Side-chain replacements in a minibinder for a Tahibacter response regulator

The target is a response regulator receiver domain-containing protein from Tahibacter, or possibly one domain of it: MNPADNADDTPSILLVDAEILARTPIAAYLRECGYLVIEAATTDEAWTLLERRQPLVDIVFCALDTPGARDGFALAKAVRSRWPDIHVVLAGTLQKAAEVATELCDDGPHLRKPYDSQLLVNWIKRLRASARR

The starting design is a 93-residue minibinder: MSELKVILSLLLFIYLLFKRFGPPSAEAVRDLSRAMREEGLEGEDVERVLEALSRGDEEALERAIREYMRDNPGDEDVKKAEALFEHIQRLPR

Predicted starting complex, target first:
């Protein structure tokens, strides 16, 4: 019996990074690799999302310099203590972030074709709408 | 204000996909082009990116993205985008 089966069927990443020029393309890339990706710009947002537990998060991918009450190391420690089944990956540089994204994609489900048109269209619309503010 | 960030983010995303998965299908290019046009993401530089993408020409794609970034030298967002672009370029094929 799996009342949360939808969350368990699609592996999920909480991507935590304040830098839009790294976070948004990496998030979109990981979605094309088959992940459910949840984005946070601060460690406080990340913590709030984790406490909601809907959807459940399998992986926390956090940039070390993300602002918030906890830095990236403190967030990792807190997450590992509170939710030991969540895998936490830290990136201290853009180079490391790109490498981690590539590794996650290689290990991921690849359930969708690359360049999935629905994901592309929805992402462009959301990104464009946020720019108008 | 954030229009530059939107386009830069899109270009980096496209390049990351290209490096990992190779060129898109003709259908994917059509869908991307239509979505961009509907959202007002237009211009000669954007058209060069889409053309390079449709041909599967990595060097042309890299050149088109660099040309877009060149139009805004010294912009802080462009500098960050260039850094990520260079790291993506070095990723194994």
């Amino acid at each position: 019996m799996n009342p949360a089966d939808n969350a368990d069927d699609t592996p999920s990443i909480l991507l935590v990074d304040a830098e839009i020029l790294a976070r948004t393309p990496i998030a979109a890339y990981l979605r094309e690799c088959g992940y459910l990706v949840i984005e946070a710009a601060t460690t406080d947002e990340a913590w709030t999302l984790l406490e909601r537990r809907q959807p459940l998060v399998d992986i926390v991918f956090c940039a070390l310099d993300t602002p918030g009450a906890r830095d990236g190391f403190a967030l990792a420690k807190a997450v590992r203590s509170r939710w030991p089944d969540i895998h936490v990956v830290l990136a201290g540089t853009l180079q490391k972030a790109a490498e981690v994204a590539t590794e996650l994609c290689d290990d991921g489900p690849h359930l969708r074709k690359p360049y999935d048109s629905q994901l592309l269209v929805n992402w462009i619309k959301r990104l464009r709408a946020s720019a108008r503010r | 204000m954030s229009e530059l960030k939107v386009i830069l983010s899109l270009l980096l995303f496209i390049y990351l996909l290209f490096k990992r998965f190779g060129p898109p299908s003709a259908e994917a290019v059509r869908d991307l082009s239509r979505a961009m046009r509907e959202e007002g993401l237009e211009g000669e530089d954007v058209e060069r990116v889409l053309e390079a993408l449709s041909r599967g020409d990595e060097e042309a794609l890299e050149r088109a993205i660099r040309e877009y970034m060149r139009d805004n030298p010294g912009d802080e967002d462009v500098k960050k985008a260039e850094a990520l672009f260079e790291h993506i370029q070095r990723l194994p094929r």

The binder's first helix lies along a largely hydrophobic target surface that includes Leu21, Pro25, Tyr29, Tyr115 and Trp123. Its second helix meets the target from Ser117 to Arg128, and its fifth reaches target Glu19, Leu94 and Gln95. Every structure and outcome here comes from computation, not measurement. Each mutant is built on and compared with the working design, the best so far, and replacements always name binder residues.

What is the predicted binding verdict on Lys5Leu + Leu84Ile?

Result: Indifferent, with no real change. In the first helix, Leu5 keeps the lysine's contact with target Leu21 and adds Ile20. In the fifth, Ile84 shifts from target Ala22 to Leu21 and Leu94, while binder Lys80 stops resting against target Glu19. Gains and losses may cancel, and the starting design stays.

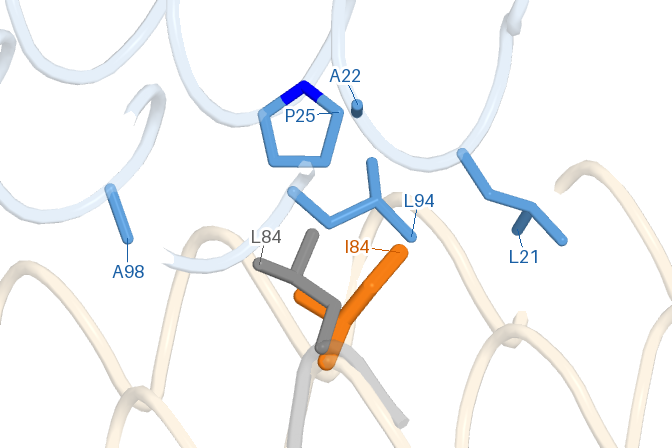
Leu84Ile near target Leu21, Ala22 and Leu94, with the old side chain gray, the new one orange and target residues blue. Here and below, any dashes link polar atoms that lie close in one sampled model; a bond that most other predictions lack is treated as absent in the text.

Is His87Phe tolerated without loss of predicted affinity?

Result: Yes, with affinity about unchanged in the model. In the fifth helix, histidine lies against target Leu94 and Gln95, whereas phenylalanine meets Gln95, Ala98 and Glu99. Binder Leu84 loses target Ala22. One ring seems able to stand in for the other, but His87 is retained.

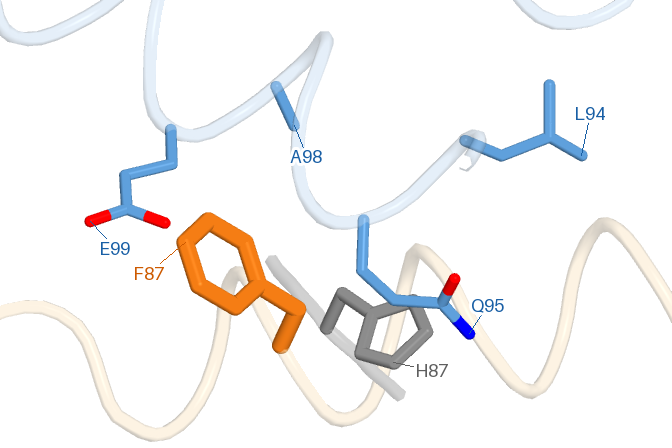
His87Phe beside target Leu94, Gln95, Ala98 and Glu99.

Is the Lys5Phe + Leu10Ile mutant predicted to be a stronger binder?

Result: No, it is modelled as far weaker. Phe5 adds target Ile20 to Leu21, and Ile10 adds target Ile124 and Leu127 to Trp123. However, binder Leu8 leaves target Leu21, and binder Ser9 loses its hydrogen bond to target Thr24. The new side chains may unseat the helix between them.

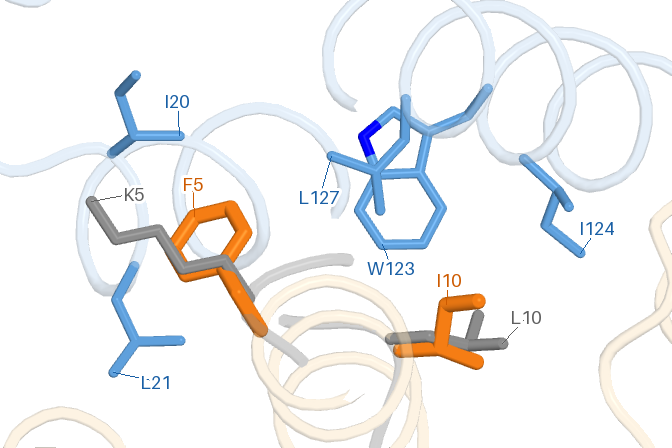
Lys5Phe + Leu10Ile with target Ile20, Leu21, Trp123 and Ile124.

Is Leu10Met + Phe13Asp expected to bind more strongly or more weakly than the working design?

Result: Far more weakly. Leu10 touches target Trp123, and Phe13 sits among target Pro25, Ala28, Tyr29, Glu32, Leu120 and Trp123. The mutant cannot be placed reliably, so its contacts are unknown. Burying a carboxylate where the ring sat is probably costly, though this pair does not isolate that effect.

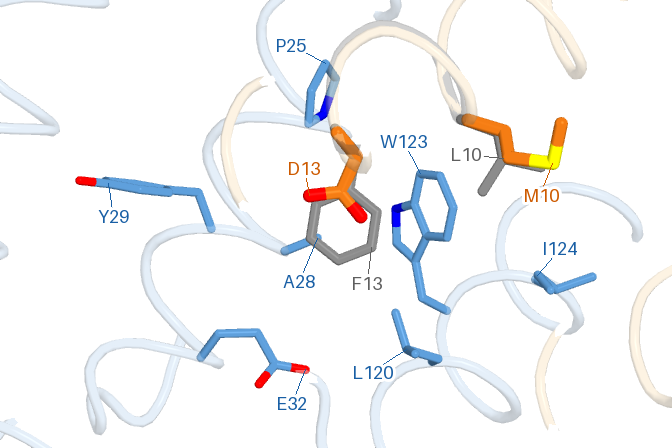
Leu10Met + Phe13Asp with target Pro25, Tyr29, Glu32 and Trp123.

What is the computed binding verdict on Leu8Met + Ser9Trp?

Result: Unfavorable, with weaker binding expected. Met8 does not hold the leucine's contact with target Leu21. Trp9 trades serine's hydrogen bond to target Thr24 for contact with Leu21, Ala22, Pro25 and Leu94. Binder Lys5, Leu12 and Leu84 lose contacts while others form, suggesting that the bulky indole rearranges the interface.

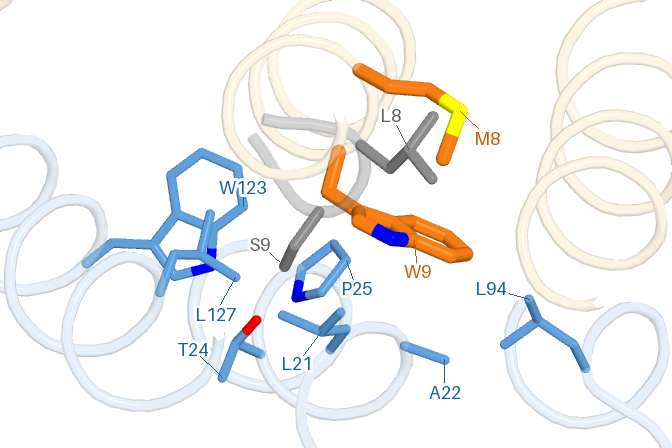
Leu8Met + Ser9Trp near target Leu21, Ala22, Thr24 and Pro25.

Is Lys5Arg + Leu10Tyr tolerated without loss of modelled affinity?

Result: Yes, it is about level. Arg5 only grazes target Ile20 and Leu21, where lysine rests against Leu21. Tyr10 keeps target Trp123 and adds Ile124, so there appears to be room for a ring. Neither replacement is kept.

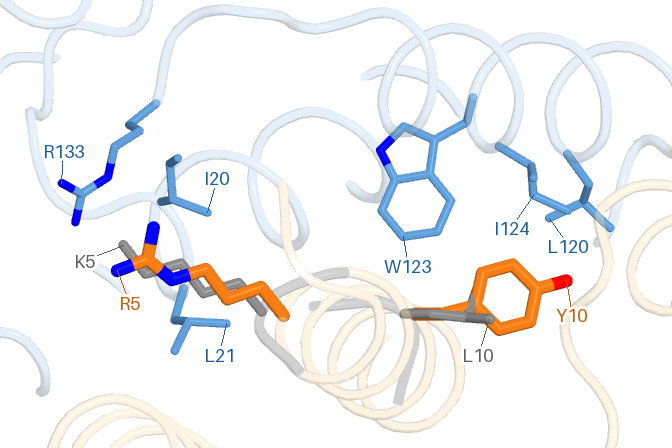
Lys5Arg + Leu10Tyr with target Ile20, Leu21, Trp123 and Ile124.

Does Ala35Glu make a stronger binder in the prediction?

Result: No, it is expected to bind about as well. Both side chains touch target Val121 from the second helix, and binder Glu39 gains a salt bridge to target Arg128. Such a bridge may be worth little if exposed to water. Ala35 stays.

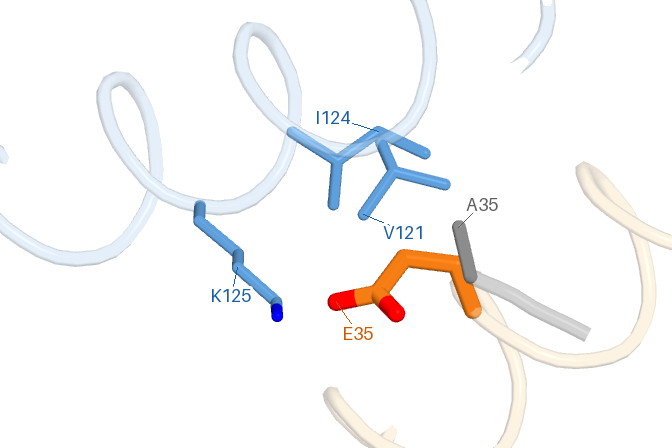
Ala35Glu beside target Val121, Ile124 and Lys125.

Is Leu16Phe + Arg20Leu a stronger or weaker predicted binder than the working design?

Result: Much weaker. In the working design, both first-helix residues lean on target Tyr29, and Arg20 also touches target Cys105 and forms a salt bridge with Asp106. No dependable arrangement emerges for the mutant. Losing the charge pair, crowding the tyrosine or both could be responsible.

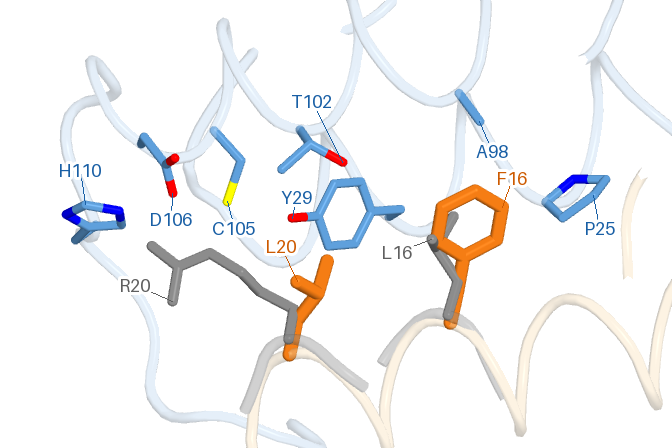
Leu16Phe + Arg20Leu with target Tyr29, Cys105 and Asp106.

What is the modelled binding verdict on Leu10Val + Arg90Gln?

Result: Favorable, with stronger binding predicted. Val10 touches target Trp123 as leucine does, and position 90, in the fifth helix, has no lasting target contact before or after. The pair trims a hydrophobic side chain and removes a positive charge, but the contacts do not explain the gain. Both replacements enter the working design.

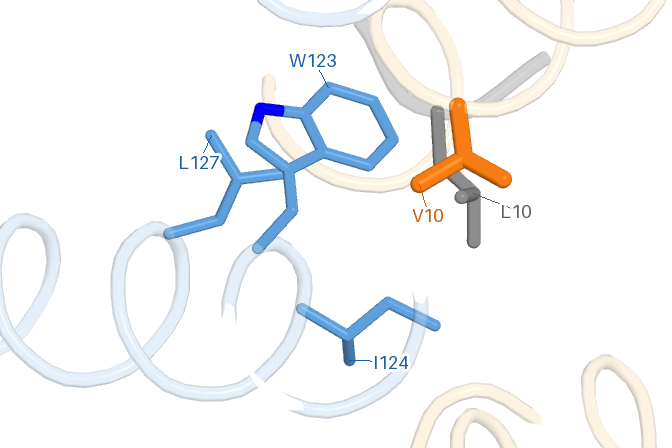
Leu10Val near target Trp123, Ile124 and Leu127.

Can the binder take Lys5Glu + His87Met without losing predicted affinity?

Result: Yes, with little change. Glu5 still touches target Leu21 despite the reversed charge, suggesting that this contact relies on the side chain's carbon atoms. Met87 keeps target Leu94 and Gln95, and binder Leu84 gains target Leu94. The pair is not adopted.

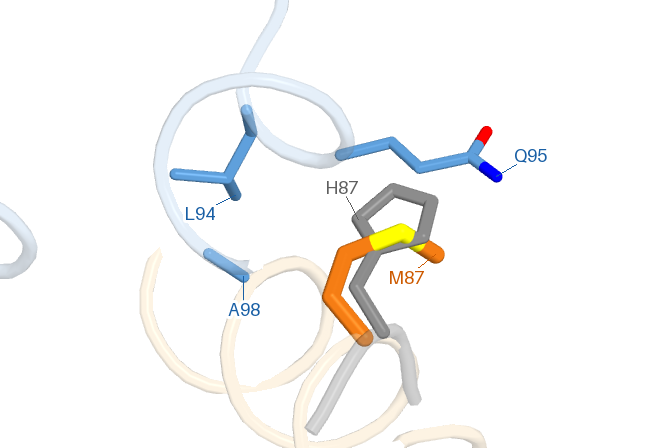
His87Met beside target Leu94, Gln95 and Ala98.

Is the His87Leu mutant expected to be a stronger binder?

Result: No, it is computed to be much weaker. Leucine keeps histidine's neighbors, target Leu94 and Gln95. Binder Leu84 gains target Leu94, but binder Leu91 loses target Glu99. Since mutants with phenylalanine or methionine here hold level, leucine's branched shape is a likelier cause than its hydrophobicity.

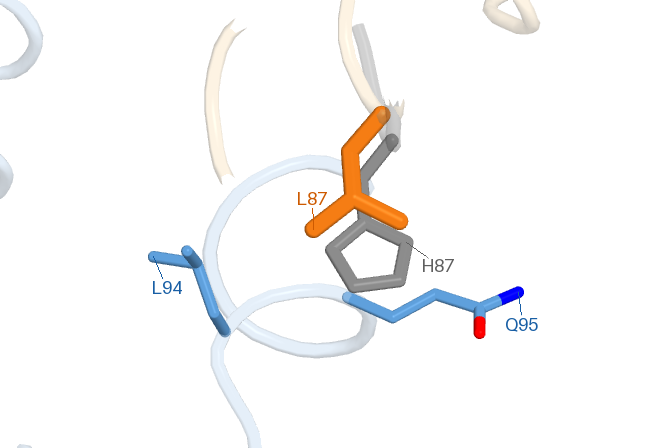
His87Leu with target Leu94 and Gln95.

Is Ser9Gln modelled as a stronger or weaker binder than the working design?

Result: Stronger. Glutamine preserves serine's hydrogen bond to target Thr24 and also reaches Ile20, Leu21, Pro25 and Leu127. Binder Lys5 gains target Ile20, and binder Lys80 gains target Leu21. Unlike tryptophan, glutamine appears to fill the space while still satisfying the threonine. Gln9 is carried forward.

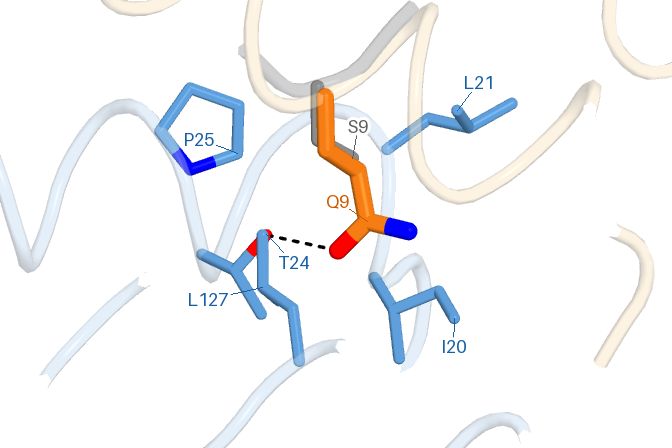
Ser9Gln among target Ile20, Leu21, Thr24, Pro25 and Leu127.

What binding verdict is predicted for Met1Phe + Lys5Phe?

Result: Unfavorable, with weaker modelled binding. At the chain's start, Phe1 keeps target Ile20 and Ala131, including the backbone hydrogen bond to the latter, and adds Ser130. Phe5 keeps target Ile20 and Leu21. Yet binder Gln9 loses target Ile20 and Pro25, and binder Arg20 loses target Cys105. As in the earlier Phe5 mutant, added bulk may disturb position 9.

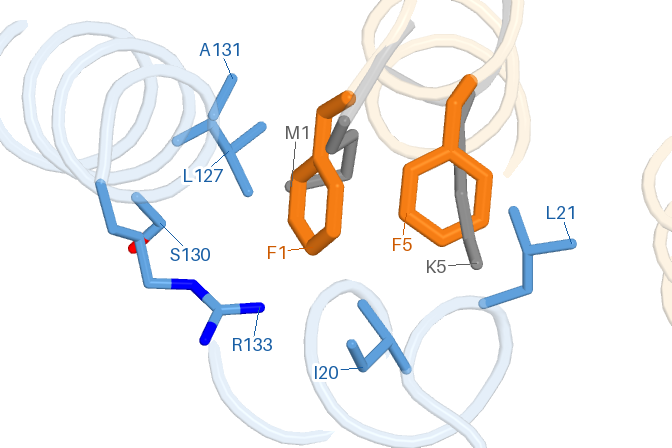
Met1Phe + Lys5Phe near target Ile20, Leu21, Ser130 and Ala131.

Is Phe18Arg + Pro24Met tolerated without loss of computed affinity?

Result: Yes, it stays about the same. Phe18's backbone hydrogen bond to target Tyr115 gives way to a glancing contact from arginine, while Met24, in the following loop, meets that tyrosine as proline does. Binder Gln9 and Leu16 lose contacts and binder Arg20 and Phe21 gain some, perhaps in compensation. The working design is unchanged.

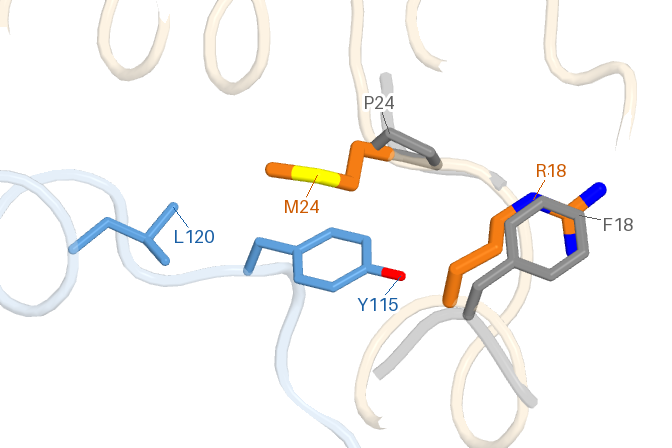
Phe18Arg + Pro24Met with target Tyr115 and Leu120.

Is Phe13Asp + Ile14Phe a stronger binder in the model?

Result: No, it is predicted to be far weaker. Asp13 keeps target Pro25 and Trp123 and hydrogen-bonds to the backbone of Tyr29, but gives up the ring's packing with Ala28, Tyr29, Glu32 and Leu120. Position 14 only brushes target Tyr115 either way. Both Asp13 mutants fare badly, which points to the aspartate as the likely cause.

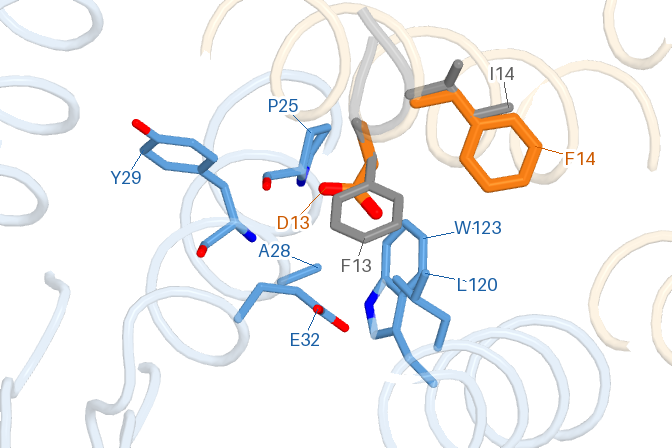
Phe13Asp + Ile14Phe with target Pro25, Tyr29, Leu120 and Trp123.

Is Leu41Glu + His87Leu predicted to bind more strongly or more weakly than the working design?

Result: Much more weakly. Loop residue 41 exchanges packing against target Arg128 for a salt bridge with it, and binder Glu39 loses target Lys125. Leu87 keeps target Leu94 and Gln95, while binder Leu91 again loses target Glu99. His87Leu alone carries a large penalty, so it may account for this one.

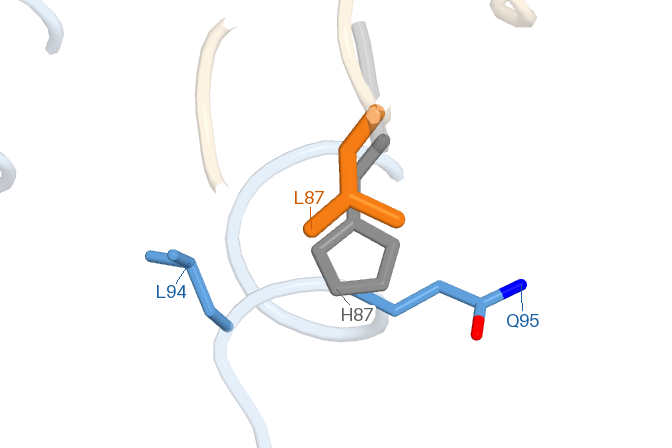
His87Leu beside target Leu94 and Gln95.

What is the expected binding verdict on Ala28Ser + Lys80Gln?

Result: Unfavorable, with weaker binding computed. In the second helix, alanine sits against target Tyr115, which serine scarcely reaches. Gln80 touches target Glu19 but lacks lysine's salt bridge to it and its contact with target Leu21. Binder Met1, Lys5 and Leu8 also shed contacts. The missing charge pair is a plausible cause, though either replacement could contribute.

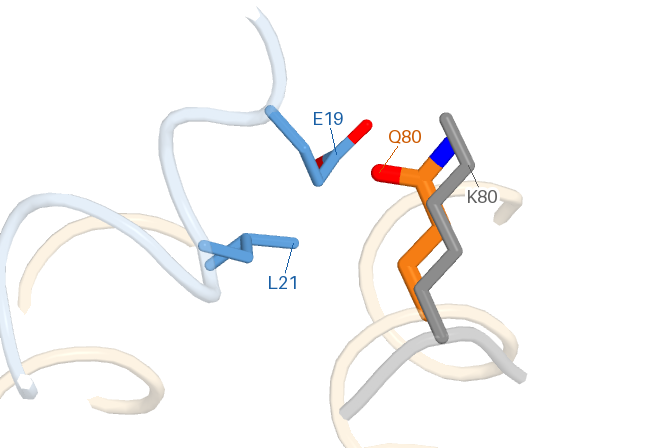
Lys80Gln near target Glu19 and Leu21.

Is Glu39Lys + Pro73Ala tolerated without loss of predicted affinity?

Result: Yes, and modelled affinity even improves. Glu39 touches target Ile124, Lys125 and Arg128, with a backbone hydrogen bond to Arg128. Lys39 instead lies along target Ile124 and Leu127 and hydrogen-bonds to the backbone of Lys125. Binder Ala35 gains target Ile124, while binder Leu41 loses target Arg128. Lysine's long chain and positive tip may suit the end of this target helix. Loop position 73 makes no stable target contact in either form, but could act through the binder's fold. Both replacements are kept.

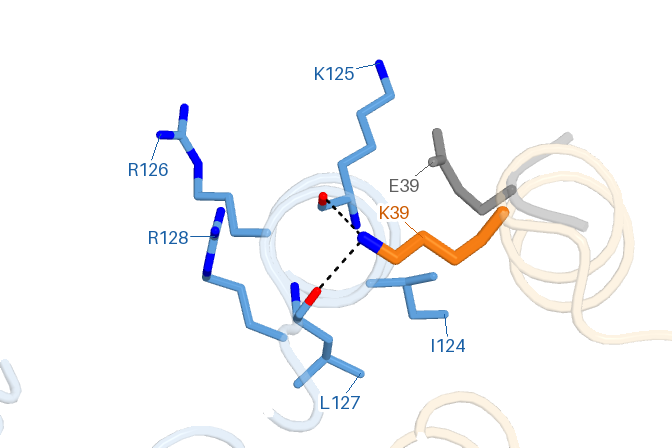
Glu39Lys with target Ile124, Lys125, Leu127 and Arg128.

Is the Phe13Leu mutant computed to be a stronger binder?

Result: No, weaker binding is expected. Leucine keeps target Pro25, Ala28, Tyr29 and Trp123 but misses Glu32 and Leu120. Binder Gln9 and Val10 gain target Trp123, while binder Leu16 loses target Pro25. Hydrophobicity alone seems insufficient where the ring fills more of the pocket, and Phe13 stays.

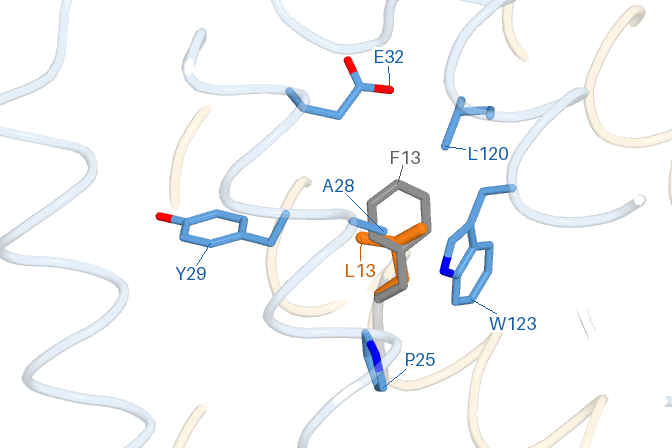
Phe13Leu among target Pro25, Tyr29, Glu32, Leu120 and Trp123.

The best design overall carries Ser9Gln + Leu10Val + Glu39Lys + Pro73Ala + Arg90Gln. It is predicted to bind far better than the starting design, with a confidently modelled interface.

Its sequence is: MSELKVILQVLLFIYLLFKRFGPPSAEAVRDLSRAMREKGLEGEDVERVLEALSRGDEEALERAIREYMRDNAGDEDVKKAEALFEHIQQLPR

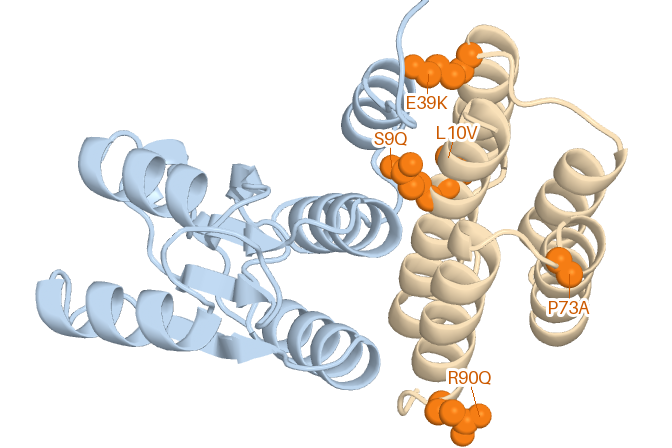
The final complex, with the target pale blue, the binder pale orange and side chains that differ from the start as orange spheres.

The predictions favor a binder whose first helix carries the interface. Position 13 does best with phenylalanine, in the pocket lined by target Pro25, Tyr29, Leu120 and Trp123. Position 9 favors glutamine, which combines a hydrogen bond to target Thr24 with packing and is the only gain traced to a single replacement. Binder leucines 8, 12, 16 and 17 cover the surrounding hydrophobic surface, and the backbone at binder positions 18 and 22 hydrogen-bonds to target Tyr115.

Around this core, the favored design keeps positive side chains opposite target acids, with binder Arg20 facing Asp106 and binder Lys80 facing Glu19. It also has a small hydrophobic valine at 10 and a lysine at 39. Support for these four choices comes only from paired replacements. Position 87 accepts histidine, phenylalanine or methionine, and position 35 alanine or glutamate.

The predictions argue against leucine at 13 or 87 and, on the evidence of pairs, against aspartate at 13, tryptophan at 9 and phenylalanine at 5. They favor extra contact that leaves the neighboring packing and hydrogen bonds in place.